Antibody variants against a DUF493 protein

The target is a DUF493 domain-containing protein from Bacteroidota, possibly a single domain of the full protein.

Target sequence: MQKENKDPYSNLKTRLAETNDWPSQYLYKFIYLSNPSNIEKLKDIFKPTDAKFNIKNSKNNKYTSVSVRITAKNPDLVIRYYKKVNEQIENVILL

The site spans helices, strands and loops, with hydrophobic and aromatic side chains bordered by lysines and an arginine. The binder is an antibody Fv.

Starting design: VH: EVTLKESGPALVKPTQTLTLTCTFSGFSEPSDEVLIGWIRQPPGKALEWLANILRFGSAFYNPSLKNRLTISKDTSKNQVVLTMTNMDPVDTATYYCARIHQPWLDVWGQGTMVTVSS VL: DIQMTQSPSSLSASVGDRVTITCLASEDIHRFLAWYQQKPGKAPKLLIYAADDLQSGVPSRFSGSGSGTDYTLTISSLQPEDFATYYCQQVLKYPRTFGGGTKVEIK

This is the structural model for those sequences.
């Protein structure tokens, strides 16, 4: 199996550890083409956490912006949820 | 009013490390939540995305530059710092920082020209 | 990686002409596309975001359209100040990618 290093999170763990004290509040911001099922998928993904959601729709309701605030114990947890979202939500923009 | 300004050396020798600073001001949000991207442009050539630094220090890099890039945020100084290792003459370019606003680059700095030459 | 192909690479037109610039994405980018204008010696300026939304302060002669993989920037009546290079950018996926640029020259 040929594998390139395409993990966009390969350096992120170190950067999170360098810039934050842990445990910490972490704020995700996701943007996607508006689709009612995506917010339910996000809620299911973050169900094990203390997530608080803020949902905003763009002009003409074409795009949805979702902020998700959690208490994260460490950088690995932050990265795990980025990976879960990217895997389960098609065409999501990570901010 | 939102402003960004790049600073750093105008001349760098091959193999040296480039350090560029983006100083931002006029943002209403806390410095930890300011989103900044770095873009470069070789003379007469197209724009090339380098890196984004997101909320609380999350960072994403152009994989074509293969770990040569490091981006960090100094919230006490309202600065974002880009470091690029092992400079080569092909890295001669104007380097810009820009604000990321959902996720567009809506405000750009004026740019700083970096020449890589002996 | 999503490649952005811009055409034409350059064009010349007269004041008052309708100018059309195209940007082709290698995969569906769901209208997560921006257009930038760059005048010689200046930083780029955001013109259009989300494929067809005009940035504040941008003249109404500029418009964007398209969906899927095919996107278009139109200048309905070219003005002398529109001499510039125009870039598209997709922001759906990392790495962010720009088109190669279209240089617009005024005859």
């Amino acid at each position: 199996m040929q594998k390139e290093n395409k993990d966009p999170y390969s350096n992120l763990k170190t950067r999170l550890a360098e810039t934050n004290d842990w445990p910490s509040q972490y704020l995700y911001k996701f943007i996607y083409l508006s689709n009612p099922s995506n917010i339910e998928k996000l809620k299911d993904i973050f169900k094990p956490t203390d997530a608080k959601f803020n949902i905003k729709n763009s002009k003409n309701n074409k795009y949805t912006s979702v902020s998700v605030r959690i208490t994260a114990k460490n950088p690995d947890l932050v990265i795990r949820y980025y990976k879960k979202v990217n895997e389960q939500i098609e065409n999501v923009i990570l901010l | 009013e939102v402003t960004l300004k790049e600073s750093g050396p105008a001349l760098v020798k091959p193999t040296q490390t480039l350090t560029l600073t983006c100083t931002f001001s006029g943002f209403s949000e806390p410095s930890d939540e300011v989103l900044i991207g770095w873009i470069r442009q070789p003379p007469g050539k197209a724009l090339e995305w380098l890196a984004n630094i997101l909320r609380f220090g999350s960072a994403f890099y152009n994989p074509s530059l293969k770990n040569r890039l490091t981006i960090s945020k100094d919230t006490s100084k309202n600065q974002v710092v880009l470091t690029m290792t092992n400079m080569d003459p092909v890295d001669t370019a104007t380097y810009y920082c820009a604000r990321i606003h959902q996720p567009w680059l809506d405000v750009w700095g004026q740019g700083t020209m970096v020449t890589v030459s002996s | 990686d999503i490649q952005m192909t811009q055409s034409p690479s350059s064009l010349s037109a007269s004041v008052g002409d309708r100018v059309t610039i195209t940007c082709l994405a290698s995969e569906d980018i769901h209208r997560f596309l921006a257009w930038y204008q760059q005048k010689p010696g200046k930083a780029p300026k955001l013109l259009i975001y989300a494929a067809d939304d005009l940035q504040s302060g941008v003249p109404s002669r500029f418009s964007g359209s398209g969906s899927g993989t095919d996107y278009t920037l139109t200048i309905s009546s070219l003005q002398p100040e529109d001499f510039a290079t125009y870039y598209c950018q997709q922001v759906l996926k990392y790495p962010r990618t720009f088109g190669g640029g279209t240089k617009v020259e005024i005859k």

Binder residues carry H: for the heavy chain or L: for the light chain, and residues without a prefix belong to the target. Numbering is sequential along each chain. All structures and binding effects here are model predictions, and experiments might show something different. Each step makes one or two swaps in the template, the best design so far.

At the start, CDR-H2 lies against P8, Y9, L12, Y26, L27, K29 and L95, and CDR-H3 meets I31 and I93. The light chain covers a neighbouring patch that includes Y32, Y63 and N91.

1. L:L92I in the binder is predicted to be on par with the template. In CDR-L3, leucine rests against N91 and I93, while isoleucine keeps only N91. A branched hydrophobic side chain of the same size seems to serve about as well, but the swap is not carried forward.

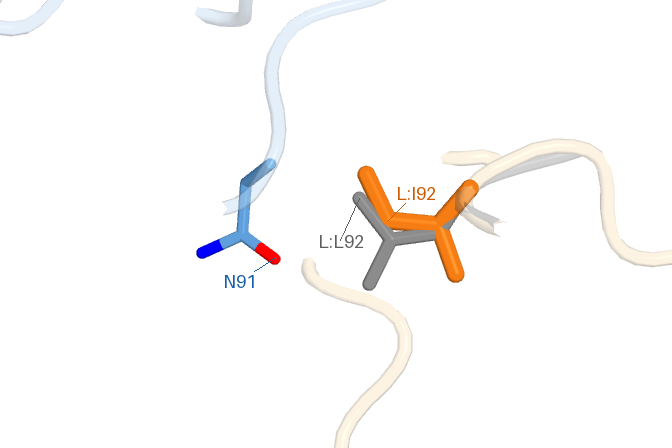
L:L92I beside N91, with the old binder laid onto the new pose; the old side chain is gray, the new one orange and the target blue. Here and below, any dashes link polar atoms that lie close in one sampled model; the text follows the consensus of the predictions, so the two can differ.

2. Binding is evaluated for H:L35V, which neither helps nor hurts in the prediction. Neither side chain makes a lasting target contact from this CDR-H1 position. Elsewhere, H:Y61 and the backbone of H:L69 pick up K6, with no evident benefit. The template stays.

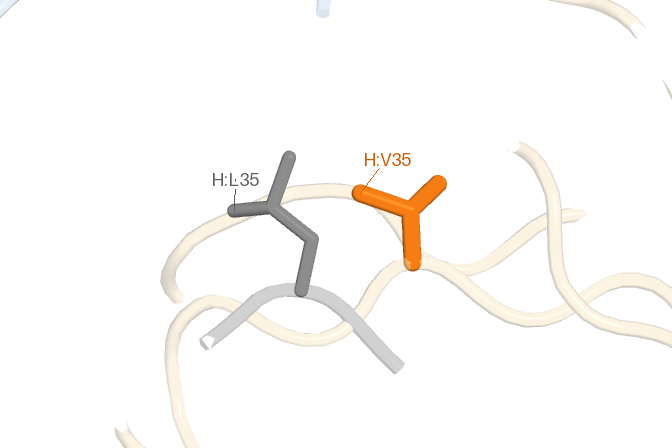
H:L35V, with no target residue close enough to be drawn.

3. For L:L92S, the predicted effect on binding is unfavorable. Serine is small and polar, and probably cannot replace the surface that leucine offers N91 and I93. The variant has no reliable pose in which to check this, and leucine stays.

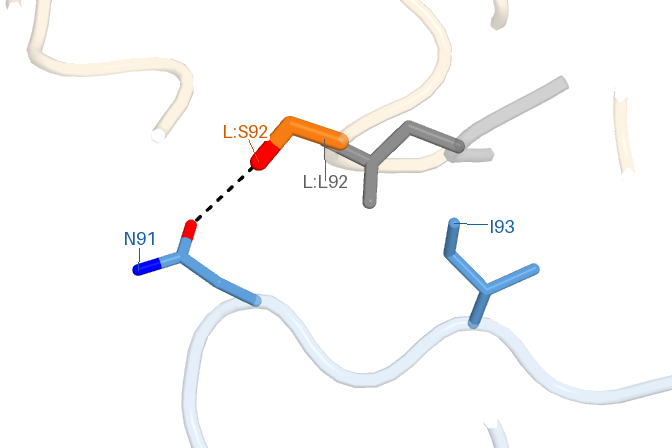
L:L92S with N91 and I93.

4. H:H101E with L:H30L gives what is expected to be a poorer binder than the template. H:H101 in CDR-H3 has no stable target contact, whereas L:H30 in CDR-L1 touches N91 and makes a hydrogen bond to it that a leucine side chain cannot. The new pose is uncertain and the two effects cannot be separated. The pair is dropped.

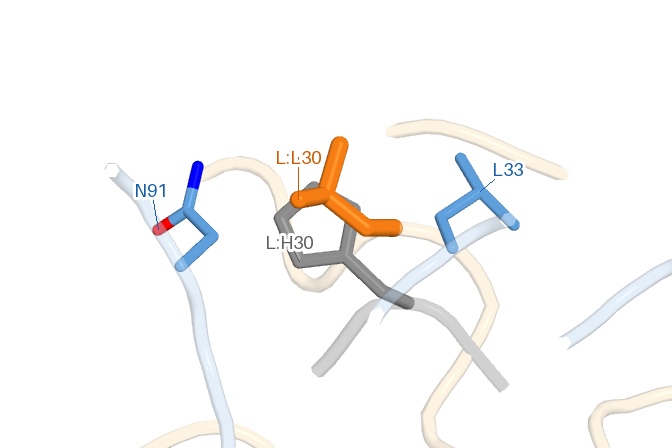
L:H30L with L33 and N91.

5. Binding is evaluated for H:F56L with L:Y94F, which together are predicted to hurt it. In the template, H:F56 in CDR-H2 lies against Y26 and L27, and L:Y94 in CDR-L3 only grazes L94. Losing the ring beside Y26 is a plausible cost, but with two swaps and no dependable pose this remains a guess. Neither is kept.

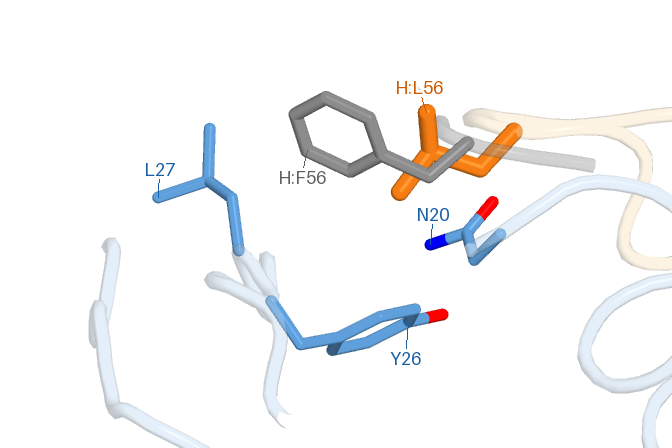
H:F56L with N20, Y26 and L27.

6. For H:F56K with L:R31F, the computed effect is strongly unfavorable. Lysine brings a charge to the position that met Y26 and L27, while phenylalanine replaces a CDR-L1 arginine with no regular partner. The variant cannot be placed with confidence and is discarded. Both pairs that remove the H:F56 ring fare worse, which suggests that it matters, though neither isolates it.

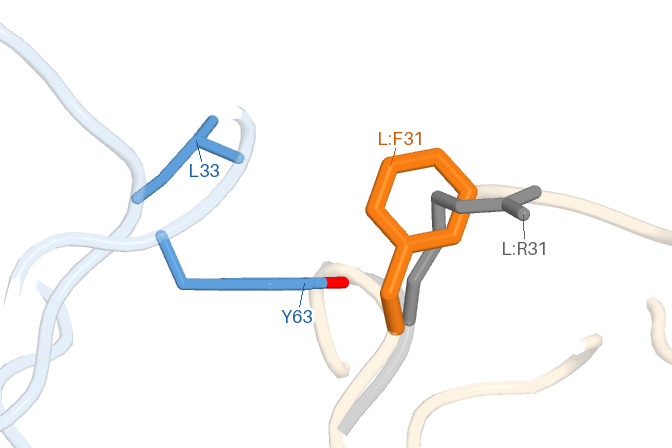
L:R31F with L33 and Y63, the variant laid onto the earlier design's pose.

7. L:L92D in the binder is predicted to bind less well than the template. Aspartate puts a short, charged group where leucine meets N91 and I93, and no trustworthy pose emerges. Together with the isoleucine and serine results, this points to a preference for hydrophobic bulk. Leucine remains.

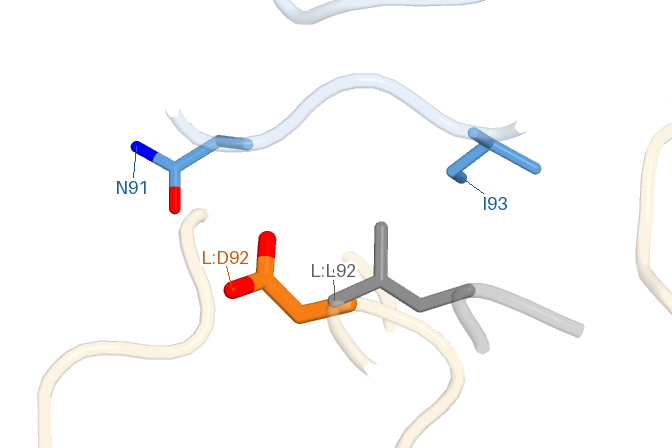
L:L92D with N91 and I93.

8. Binding is evaluated for L:R31Y with L:Y94A, and the pair weakens it in the model. Neither original residue has much contact with the target, and the new pose is unreliable, so the contacts do not explain the loss. The starting design is still the template.

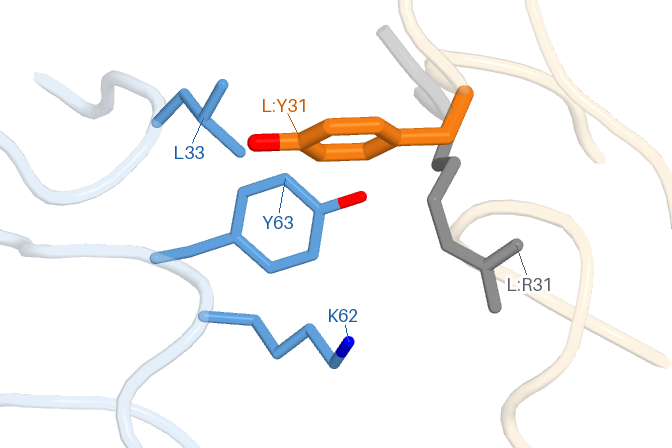
L:R31Y with L33, K62 and Y63, the variant laid onto the earlier design's pose.

9. For H:Q102E, the predicted effect is favorable. This CDR-H3 residue leans on I31 both before and after. Glutamate keeps the shape of glutamine and adds a negative charge, which may suit nearby K29, although no salt bridge appears. Elsewhere, H:L35 gains L95 and H:F56 gains L12, while L:F32 loses Y32. This variant becomes the template.

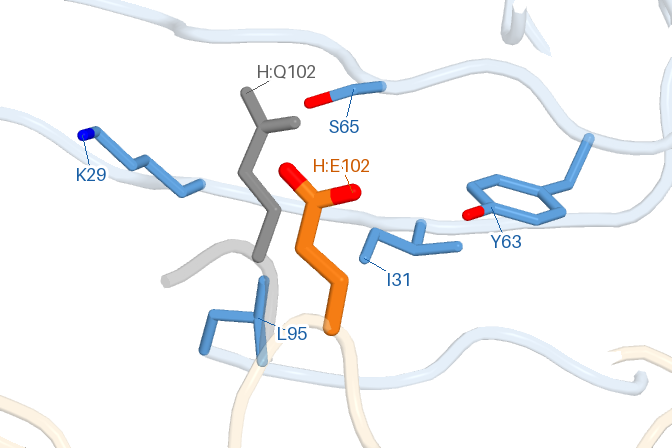
H:Q102E with K29, I31, Y63, S65 and L95.

10. H:E33P is expected to make a poorer binder than the template. The CDR-H1 glutamate just brushes K29, and proline holds no steady contact. The pose shifts, CDR-H2 contacts rearrange, and the template's salt bridge from H:D32 to R15 is lost. Proline may restrict the backbone enough to misplace its acidic neighbour. The swap is dropped.

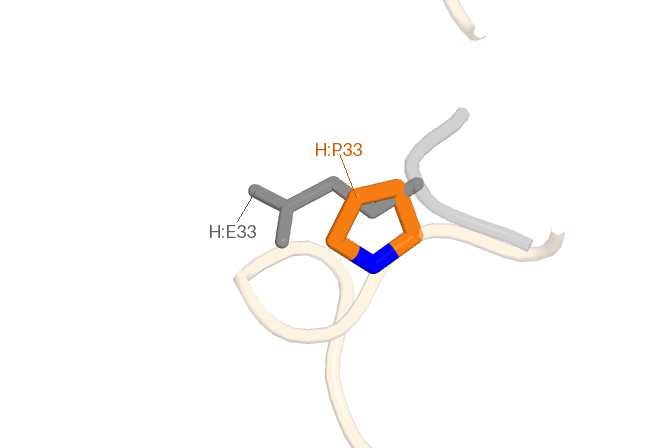
H:E33P, with the old binder laid onto the new pose and no target residue close enough to be drawn.

11. Binding is evaluated for H:F60Y with L:H30L, which together are predicted to help. The CDR-H2 ring stays against P8. At L:30, leucine gives up the hydrogen bond to N91 but nestles against both L33 and N91, and its backbone hydrogen-bonds to Y63. H:L54 also gains L95, and L:F32 regains Y32. Neither swap can take sole credit, but the result suggests that L:H30L alone does not account for the loss in step 4. Both enter the template.

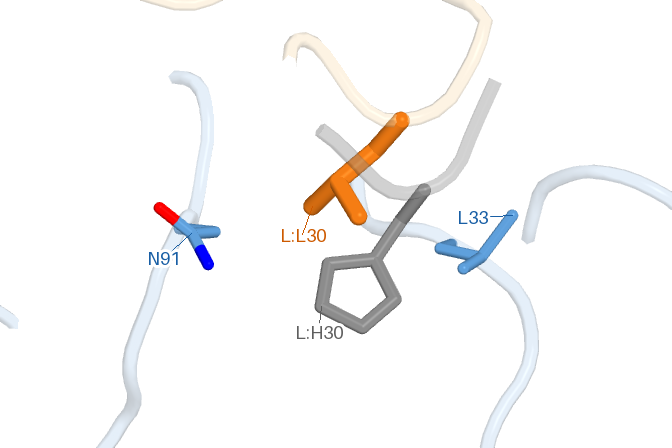
L:H30L with L33 and N91.

12. For H:E33D with L:R31A, the computed effect is neutral. The shorter aspartate loses only a marginal touch on K29. L:31 hydrogen-bonds to Y63 through its backbone, so alanine keeps that bond, which may be why the arginine is not missed. H:F56 gains R15 and the H:G57 backbone gains N11, while H:L35 loses L95. The template is unchanged.

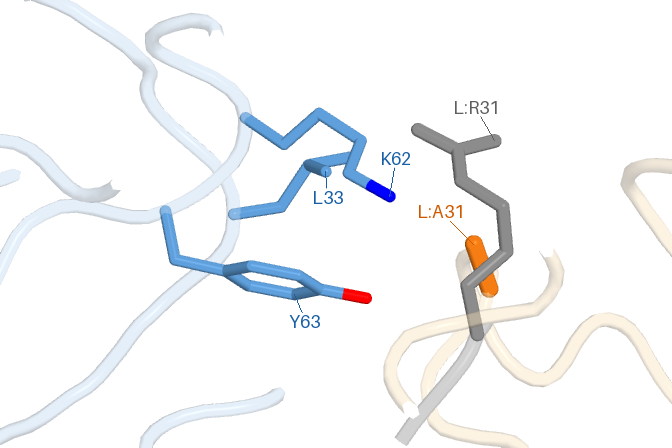
L:R31A with L33, K62 and Y63.

13. H:S58L is predicted to make a far better binder than the template. Serine at this CDR-H2 position touches L12, whereas leucine reaches P8, Y9 and L94. The larger nonpolar side chain appears to fill a hydrophobic recess between the target's N-terminal region and its C-terminal tail. The swap is carried forward.

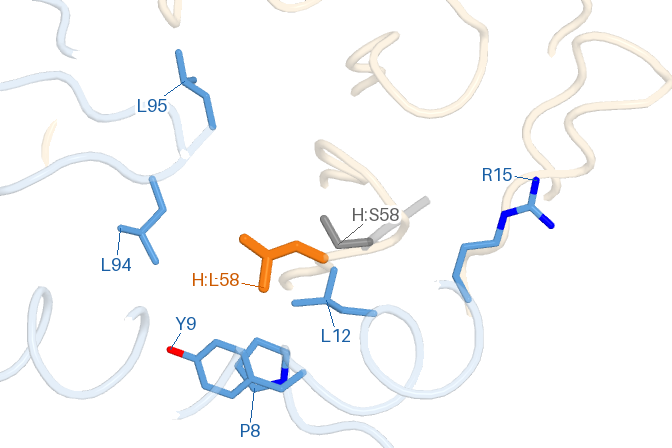
H:S58L with P8, Y9, L12, R15, L94 and L95.

14. Binding is evaluated for H:G57L, which hurts it in the prediction. The CDR-H2 glycine skims P8, N11 and L12. Leucine instead presses against R15 and hydrogen-bonds to it through the backbone. Neighbouring residues gain L27 and L12, but H:D32 loses its salt bridge with R15, H:F56 loses L16 and H:L58 loses P8. The added bulk seems to displace better contacts than it makes, so glycine stays.

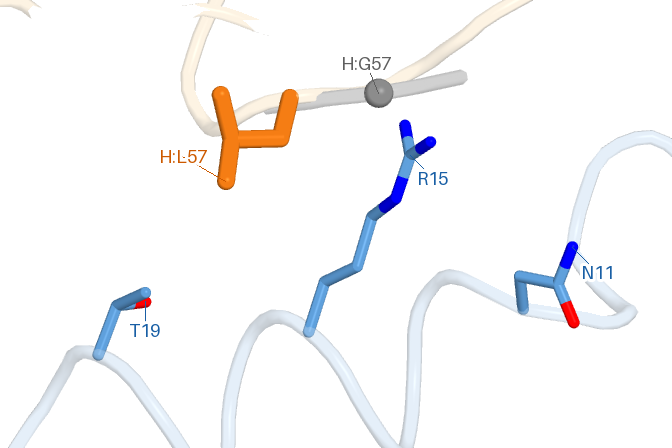
H:G57L with N11, R15 and T19.

15. For L:A50E, the modelled effect is unfavorable. The backbone of this CDR-L2 alanine hydrogen-bonds to K62, while glutamate lies against Y63 instead. The salt bridges from L:D52 and L:D53 to K62 both disappear, as does the contact of H:F56 with L16. Another acid near a lysine can look attractive, but here it probably crowds an arrangement that already satisfies the charge. Alanine is retained.

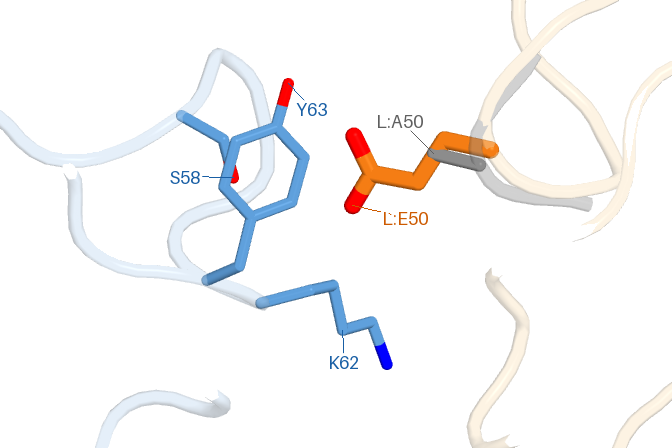
L:A50E with target residues S58, K62 and Y63.

16. H:L54W with H:W104I is predicted to make a far poorer binder than the template. H:L54 in CDR-H2 sits against L95, and H:W104 in CDR-H3 hydrogen-bonds to Y63. Tryptophan may be too large for the first position, and isoleucine removes both the ring and its hydrogen-bond donor from the second. The pose is uncertain, and either swap could be responsible. Neither is kept.

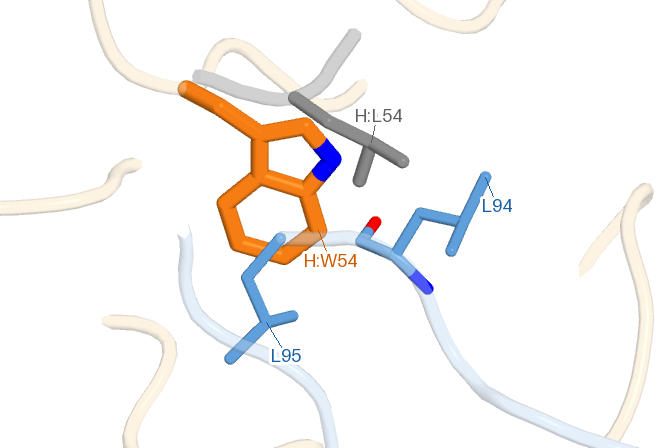
H:L54W with L94 and L95.

The best design is the template from step 13, carrying H:S58L, H:F60Y, H:Q102E and L:H30L. It is predicted to bind far better than the start, and its interface is modelled with confidence.

Final design: VH: EVTLKESGPALVKPTQTLTLTCTFSGFSEPSDEVLIGWIRQPPGKALEWLANILRFGLAYYNPSLKNRLTISKDTSKNQVVLTMTNMDPVDTATYYCARIHEPWLDVWGQGTMVTVSS VL: DIQMTQSPSSLSASVGDRVTITCLASEDILRFLAWYQQKPGKAPKLLIYAADDLQSGVPSRFSGSGSGTDYTLTISSLQPEDFATYYCQQVLKYPRTFGGGTKVEIK

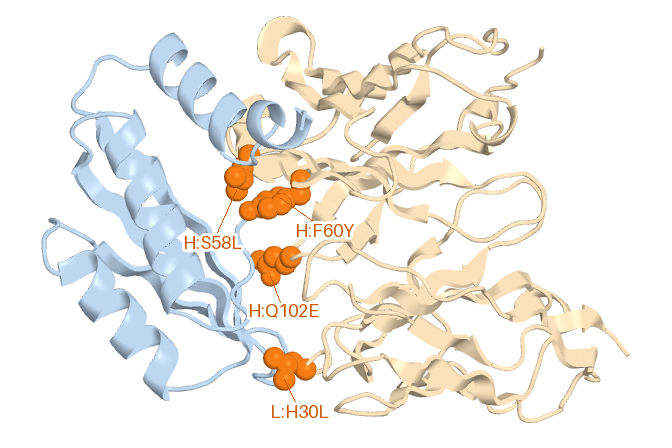
The whole final complex, with the target pale blue, the binder pale orange and the side chains that differ from the start as orange spheres.

Against this target, the predictions favor a hydrophobic centre with acidic residues at its edges. The clearest single gains are leucine at H:58, against P8, Y9 and L94, and glutamate at H:102, against I31. Tyrosine at H:60 and leucine at L:30 are favored as a pair, and L:92 does best with leucine or isoleucine. H:L54, H:F56 and H:W104 look worth keeping, though the evidence comes only from paired swaps, and the untested L:F32 spans I31, Y63 and I93. At the edges, H:D32 pairs with R15, and L:D52 and L:D53 pair with K62. The predictions disfavor short polar or acidic residues at L:92, along with nearby swaps that cost those salt bridges: proline at H:33, leucine at H:57 and glutamate at L:50.